Biochemist: An arginine sits in a loop beside the helices of this site. The target is an HTH luxR-type domain-containing protein from Actinomycetota, and the binder is an antibody Fv, numbered sequentially along each chain.

Target: MRALLSRPATSPEGITPRTENPDGLTDRESEVVTLIAQGLSNQQIARSLVVGVSTVKTHINHILAKTGCRDRAAVVAYAYRLGLA

Starting binder: VH: EVQLVQSGAEVKKPGSSVKVSCKASGGTFSKYETSWVRQAPGQGLEWMGAILVSRGTINYAQKFQGRVTITADESTSTAYMELSSLRSEDTAVYYCARGLKEYFGGFYWGQGTLVTVSS VL: NFMLTQPHSVSESPGKTVTISCTRSSGDVEFYFVQWYQQRPGSAPTTVIYEDDKRLSGVPDRFSGSIDSSSNSASLTISGLKTEDEADYYCQSDDVVRKVDVFGGGTKLTVL

This is the structural model for those sequences.
Amino acid sequence: MRALLSRPATSPEGITPRTENPDGLTDRESEVVTLIAQGLSNQQIARSLVVGVSTVKTHINHILAKTGCRDRAAVVAYAYRLGLA
Amino acid sequence: EVQLVQSGAEVKKPGSSVKVSCKASGGTFSKYETSWVRQAPGQGLEWMGAILVSRGTINYAQKFQGRVTITADESTSTAYMELSSLRSEDTAVYYCARGLKEYFGGFYWGQGTLVTVSS
Amino acid sequence: NFMLTQPHSVSESPGKTVTISCTRSSGDVEFYFVQWYQQRPGSAPTTVIYEDDKRLSGVPDRFSGSIDSSSNSASLTISGLKTEDEADYYCQSDDVVRKVDVFGGGTKLTVL
């Protein structure tokens, strides 16, 4: 029993199902949601993801269309409600 | 390169309907949104609605809901806007406009169609 | 619904710089793309700026677009004004959730 607790709890080759992103968000879009909830500006998100600001804004537009959020406050609330932040 | 060619000017009586056509050349017609925007004399641009054939979506501005019908014929790359129950206040130039990109962005503009509603 | 508010008119002398504002009434401007159109008298609109700050091919680099999150606005800046720049200018943005487009009221630019 104690030996099991001291070992890394790695799942055998994909037995543990991955949590799917809500509302059909891609992994990148979920990442952007999390960064918005952390208070990052579009420029800070662009630097963090090593992309242009226009690319970040395109991801945000897809997020808004998929989630129904209309502003930053809605995205922040969404992130906390769904465990992305 | 995209060109939008609209049907010719029309003179209509109050209470009638008008149907304006917009033929697109170049690019894949069904992948791009076609919007309708009007401009009354001396006034600004007013969005009326849009159709995106690839998604089967049609959206109307609330002001025109119930009076405007937007359709498209993919085989001829032609969009149509029909406005019913015409009033003198509907006298305007009617533009079609097509998205620059498949998602979000600006427009390419048609040449405009003057619709005059008079007794 | 949201509105885009522009000044009714602006004027400036040739060679000077003008800025036309476009304030979004609701939703964060930084979350939506803003476009700018030029309309000369008797002509159809033409695109000057798309996606906030991108110039359409053939638009001189003296035209620029920007976003100001603190005032919830976009701006079109035209430097080195020429008499040919005299036109009406419209901003436009969208609501991707409601799938509608909104135009600003337009700004008449006079070059004196």

Where do they meet?

Structural biologist: The light chain covers that arginine, target Arg70, and the helical surface around Lys57, Leu64 and Arg72. All structures and binding effects here are computed predictions, not laboratory measurements.

Biochemist: Each candidate builds on the incumbent, the best design so far, and is compared with it. What does light-chain F33Y do?

Structural biologist: It scores below the start. Phe33 rests against target Lys57 and Thr58. Tyrosine keeps the Lys57 contact and hydrogen-bonds to Thr58 and the Ser54 backbone, but light-chain Lys54 loses its bond to target Ser54. The new bonds may not repay that loss and the cost of desolvating a hydroxyl.

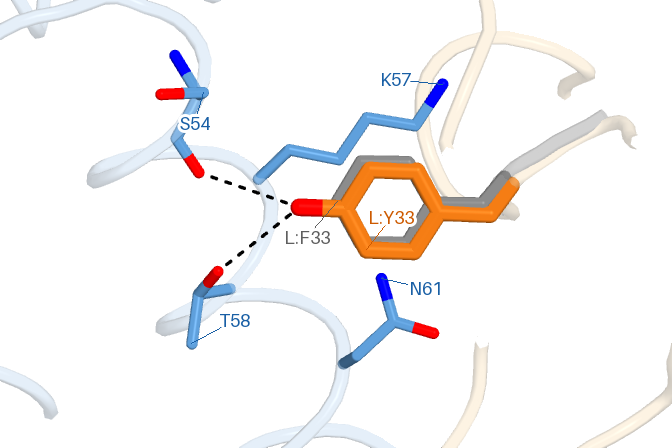
Light-chain F33Y, with the old side chain gray, the new one orange, and target Ser54, Lys57, Thr58 and Asn61 blue. In every panel, a dashed line is a polar contact in that particular model; the text goes by what most predictions agree on, which may be fewer bonds.

Biochemist: And light-chain D28K?

Structural biologist: The calculation strongly disfavors it. Asp28 lies against target Asp71 and hydrogen-bonds to the Arg72 backbone, whereas the lysine cannot be placed reliably. A positive charge is plausibly unwelcome so near Arg72.

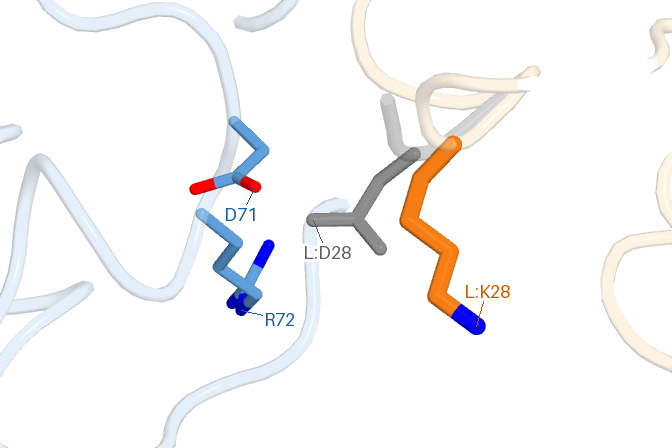
Light-chain D28K beside target Asp71 and Arg72.

Biochemist: How about light-chain R98L?

Structural biologist: It ranks higher and becomes the incumbent. Arg98 presses against target Arg70, bringing like charges together. Leucine keeps the packing without the charge, so relief of repulsion is the likely benefit.

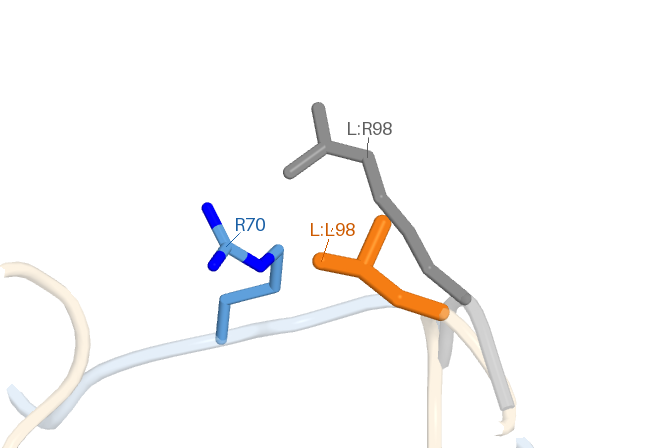
Light-chain R98L beside target Arg70.

Biochemist: What happens with light-chain Y32E+F33Y+D95G?

Structural biologist: It scores far below the incumbent, and the placement of all three new residues is uncertain. Tyr32 contacts target Leu64 and hydrogen-bonds to the Arg70 backbone, Phe33 meets Ser54 and Lys57, and Asp95 forms a salt bridge with Arg70. Removing a ring and a charge pair could both be costly, but their shares cannot be separated.

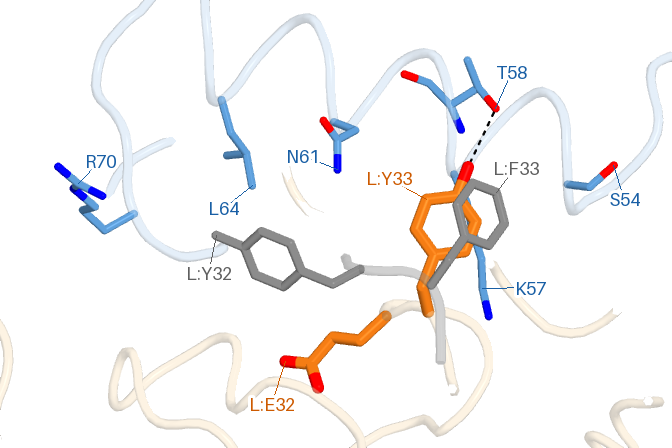
Light-chain Y32E and F33Y near target Ser54, Lys57, Leu64 and Arg70.

Biochemist: Light-chain D28Q+V97W?

Structural biologist: The predicted effect is strongly negative. Gln28 retains the aspartate's contacts, though not its charge. Val97 nestles against target Leu64, Gly68 and Arg70, while tryptophan meets Ala65 instead. The ring may be too large for that spot, although either mutation could be responsible.

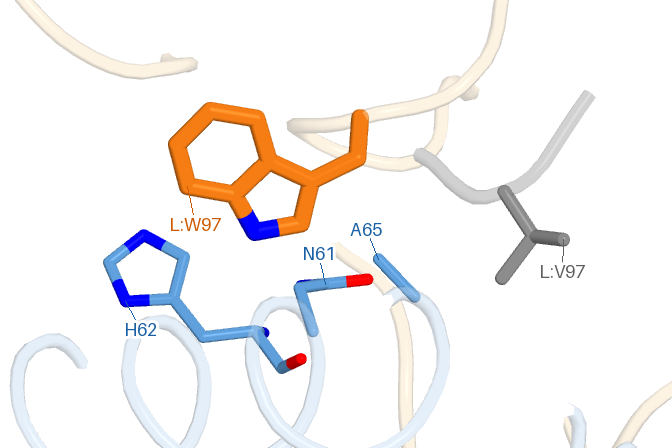
Light-chain V97W near target Asn61, His62 and Ala65, with the old binder overlaid on the new pose.

Biochemist: How does light-chain V96T+L98Q fare?

Structural biologist: It ranks much lower. Val96 contacts target Asn61, Leu64 and Ala65; threonine hydrogen-bonds to Asn61 and keeps Ala65 but leaves Leu64. Gln98 only grazes target Arg70, where leucine packs. Together, these polar replacements seem to sacrifice useful nonpolar contact.

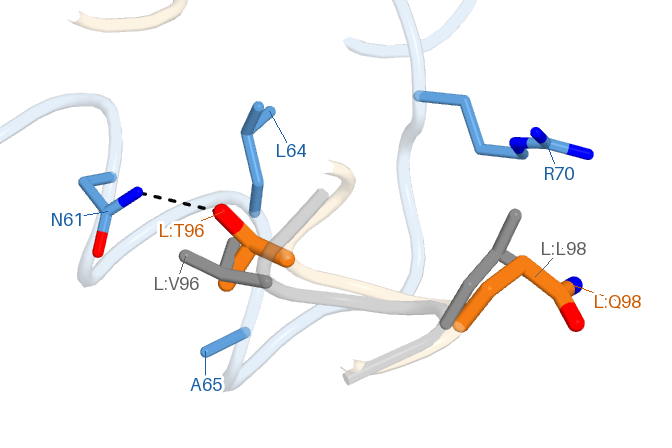
Light-chain V96T+L98Q with target Asn61, Leu64, Ala65 and Arg70.

Biochemist: What about heavy-chain F104S + light-chain S26W?

Structural biologist: This candidate scores above the incumbent, and both mutations carry forward. Light-chain Ser26 hardly reaches target Arg70, but tryptophan lies against it, and aromatic rings suit arginine's flat, charged end. Neither residue at heavy-chain 104 holds a steady target contact here, so Trp26 is the likelier contributor, though it is not tested alone.

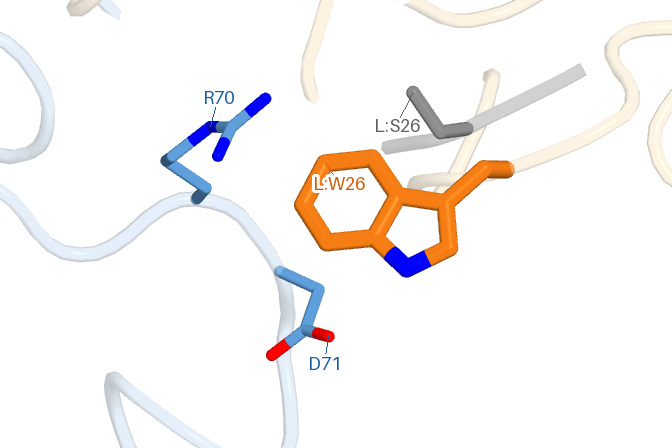
Light-chain S26W beside target Arg70 and Asp71.

Biochemist: And light-chain D28I+E30T?

Structural biologist: That is expected to hurt badly. Ile28 lacks the aspartate's hydrogen bond to the target Arg72 backbone. Thr30 keeps a backbone bond to target Asn42 but loses the glutamate's other contacts there and its salt bridge to Arg72. This suggests that Arg72 prefers acidic neighbors.

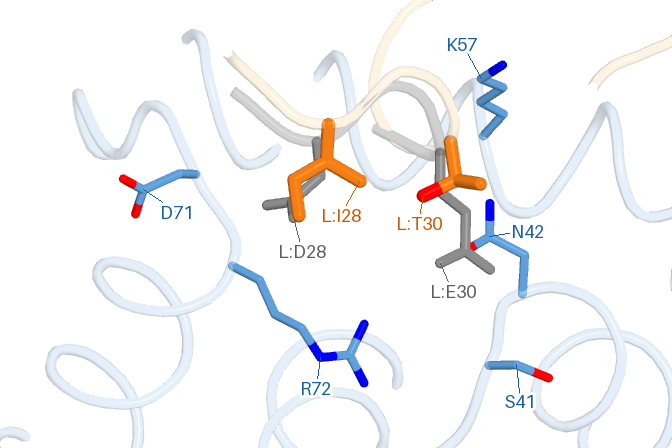
Light-chain D28I+E30T near target Asn42, Asp71 and Arg72.

Biochemist: What does light-chain V97L do?

Structural biologist: It ranks far lower. Leucine keeps valine's contacts with target Leu64, Gly68 and Arg70 and adds Ala65, so the contacts do not explain the drop. A tight limit on size is possible, and would fit the tryptophan result too.

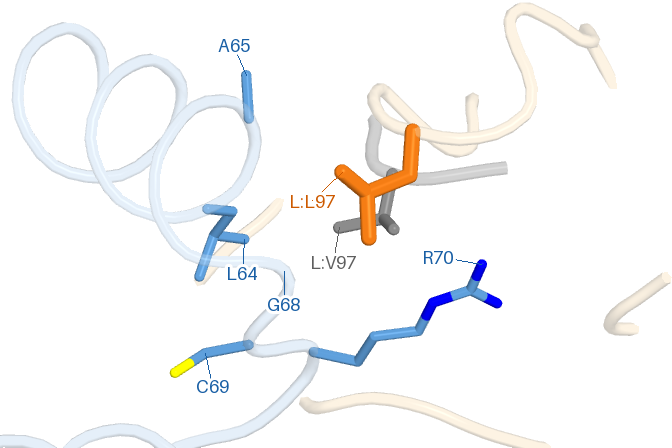
Light-chain V97L with target Leu64, Ala65, Gly68 and Arg70.

Biochemist: Light-chain F31Q?

Structural biologist: It is heavily disfavored by the calculation. Phe31 sits among target Ile36, Ile60, Leu64, Asp71 and Arg72, with its backbone bonded to Asn61. Glutamine has no dependable modelled position. A polar amide is probably a poor substitute for a ring on this largely hydrophobic patch.

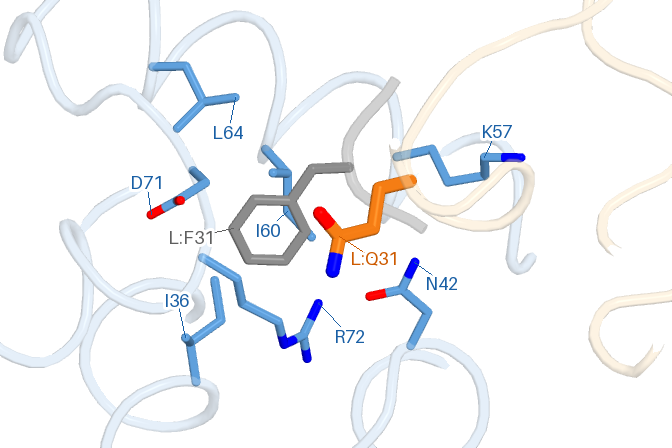
Light-chain F31Q among target Ile36, Ile60, Leu64 and Arg72.

Biochemist: How about heavy-chain Y103E + light-chain W26S?

Structural biologist: It scores about level, so the incumbent stays. Heavy-chain Tyr103 only brushes target His62, whereas glutamate hydrogen-bonds to it. Light-chain Ser26 replaces the tryptophan's packing against target Arg70 with a hydrogen bond. A gain and a loss may be cancelling.

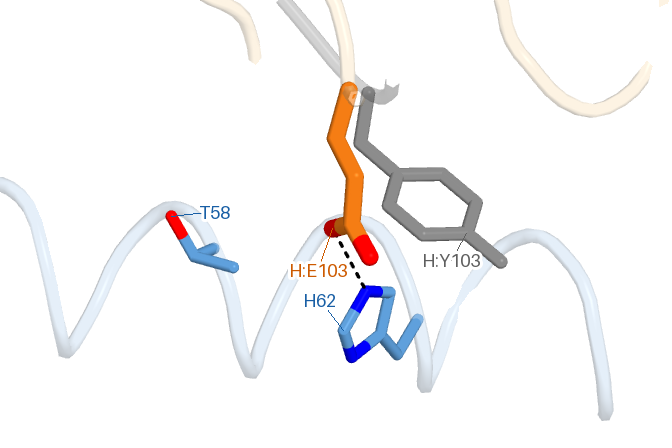
Heavy-chain Y103E beside target Thr58 and His62.

Biochemist: And light-chain G27V+D95E+V96Y?

Structural biologist: The predicted effect is negative. Val27 loses glycine's faint touch on target Arg70 and Asp71, while Glu95 preserves the salt bridge to Arg70. Tyr96 keeps target Asn61 but trades Leu64 for Ala65. Light-chain Trp26 also leaves Arg70, and light-chain Phe31 loses its bond to Asn61, so the added bulk may disturb neighbors.

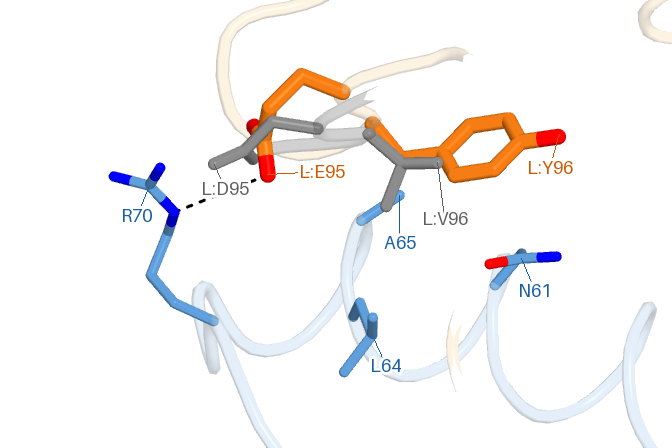
Light-chain D95E and V96Y with target Asn61, Leu64, Ala65 and Arg70.

Biochemist: What of light-chain V29I+V96F?

Structural biologist: It scores far below the incumbent. Ile29 loses the backbone hydrogen bond that valine makes to target Lys57. Phe96 keeps target Leu64 but not Asn61, and the bond from light-chain Phe31 to Asn61 disappears again. Both candidates with a ring at 96 share that loss, hinting at crowding, though both carry other mutations.

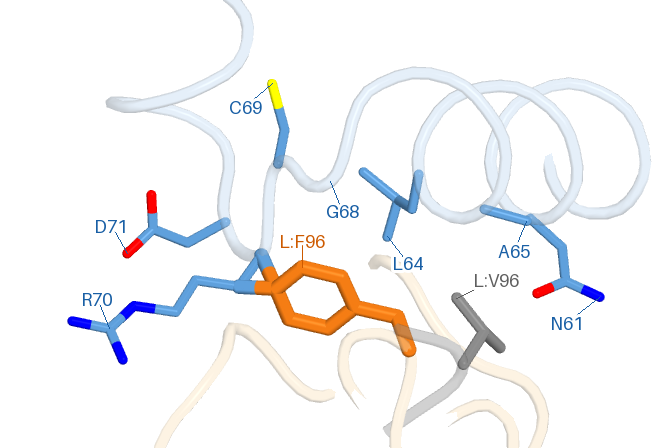
Light-chain V96F near target Asn61, Leu64, Ala65 and Arg70.

Biochemist: Heavy-chain S104F + light-chain D94G?

Structural biologist: The ranking is essentially unchanged, and the incumbent stands. Unlike serine, the restored heavy-chain Phe104 rests on target Thr58 and Asn61. Light-chain position 94 has no lasting target contact as either residue. The contacts do not reveal why the extra packing brings no net gain.

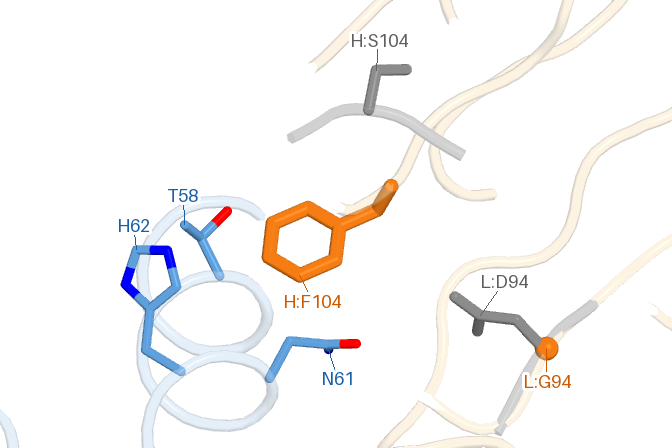
Heavy-chain S104F and light-chain D94G, shown with target Thr58, Asn61 and His62.

Biochemist: And heavy-chain Y103E+S104F + light-chain D94G?

Structural biologist: The calculation favors it, making it the incumbent. Where tyrosine only skims target His62, Glu103 packs and hydrogen-bonds. Phe104 covers target Thr58, Asn61 and His62, which serine does not engage, and Gly94 still makes no steady contact. Only Y103E separates this from the previous candidate, so glutamate appears to help in this setting, perhaps by holding His62 jointly with the ring.

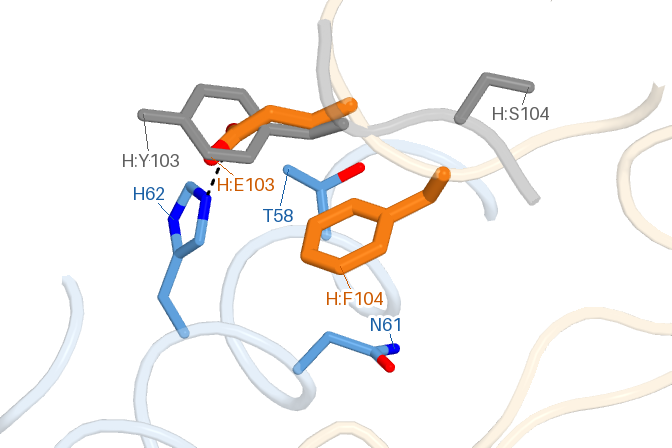
Heavy-chain Y103E+S104F with target Thr58, Asn61 and His62.

Biochemist: Which design is best overall?

Structural biologist: That one. It ranks far higher than the start, with a confidently predicted interface. It carries heavy-chain Y103E and light-chain S26W+D94G+R98L, while heavy-chain 104 is back to phenylalanine.

Final binder: VH: EVQLVQSGAEVKKPGSSVKVSCKASGGTFSKYETSWVRQAPGQGLEWMGAILVSRGTINYAQKFQGRVTITADESTSTAYMELSSLRSEDTAVYYCARGLKEEFGGFYWGQGTLVTVSS VL: NFMLTQPHSVSESPGKTVTISCTRSWGDVEFYFVQWYQQRPGSAPTTVIYEDDKRLSGVPDRFSGSIDSSSNSASLTISGLKTEDEADYYCQSGDVVLKVDVFGGGTKLTVL

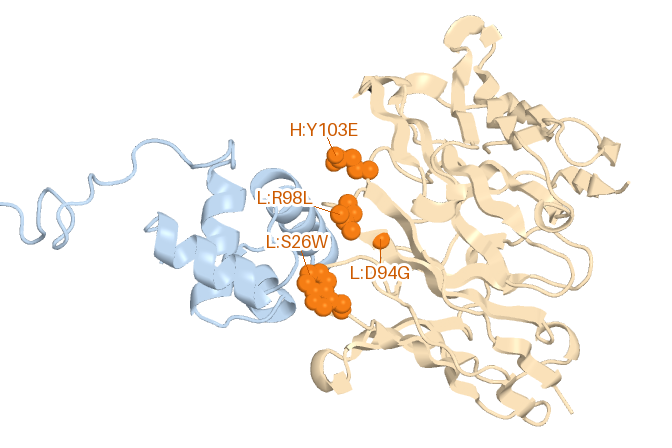
The final complex, with the target pale blue, the binder pale orange, and side chains that differ from the start as orange spheres.

Biochemist: So what does this target want from a binder?

Structural biologist: The predictions favor a nonpolar center on the light chain: aromatic Phe31 against target Ile36, Ile60 and Leu64, with Tyr32 and compact valines at 96 and 97 also meeting Leu64. Around it they favor acids facing the target's basic residues, with light-chain Asp28 and Glu30 at Arg72, Asp95 at Arg70, and the unvaried Asp52 at Lys57. Target Arg70 also suits uncharged packing from light-chain Leu98 and probably Trp26, while target His62 suits heavy-chain Glu103 alongside Phe104.

On the light chain, they argue against positive charge at 28 or 98, a polar replacement for Phe31, a hydroxyl on Phe33 and extra bulk at 97. Polar or aromatic residues at 96 also look unfavorable, though that evidence comes only from combined mutations. An added hydrogen bond or contact does not by itself mean better predicted binding.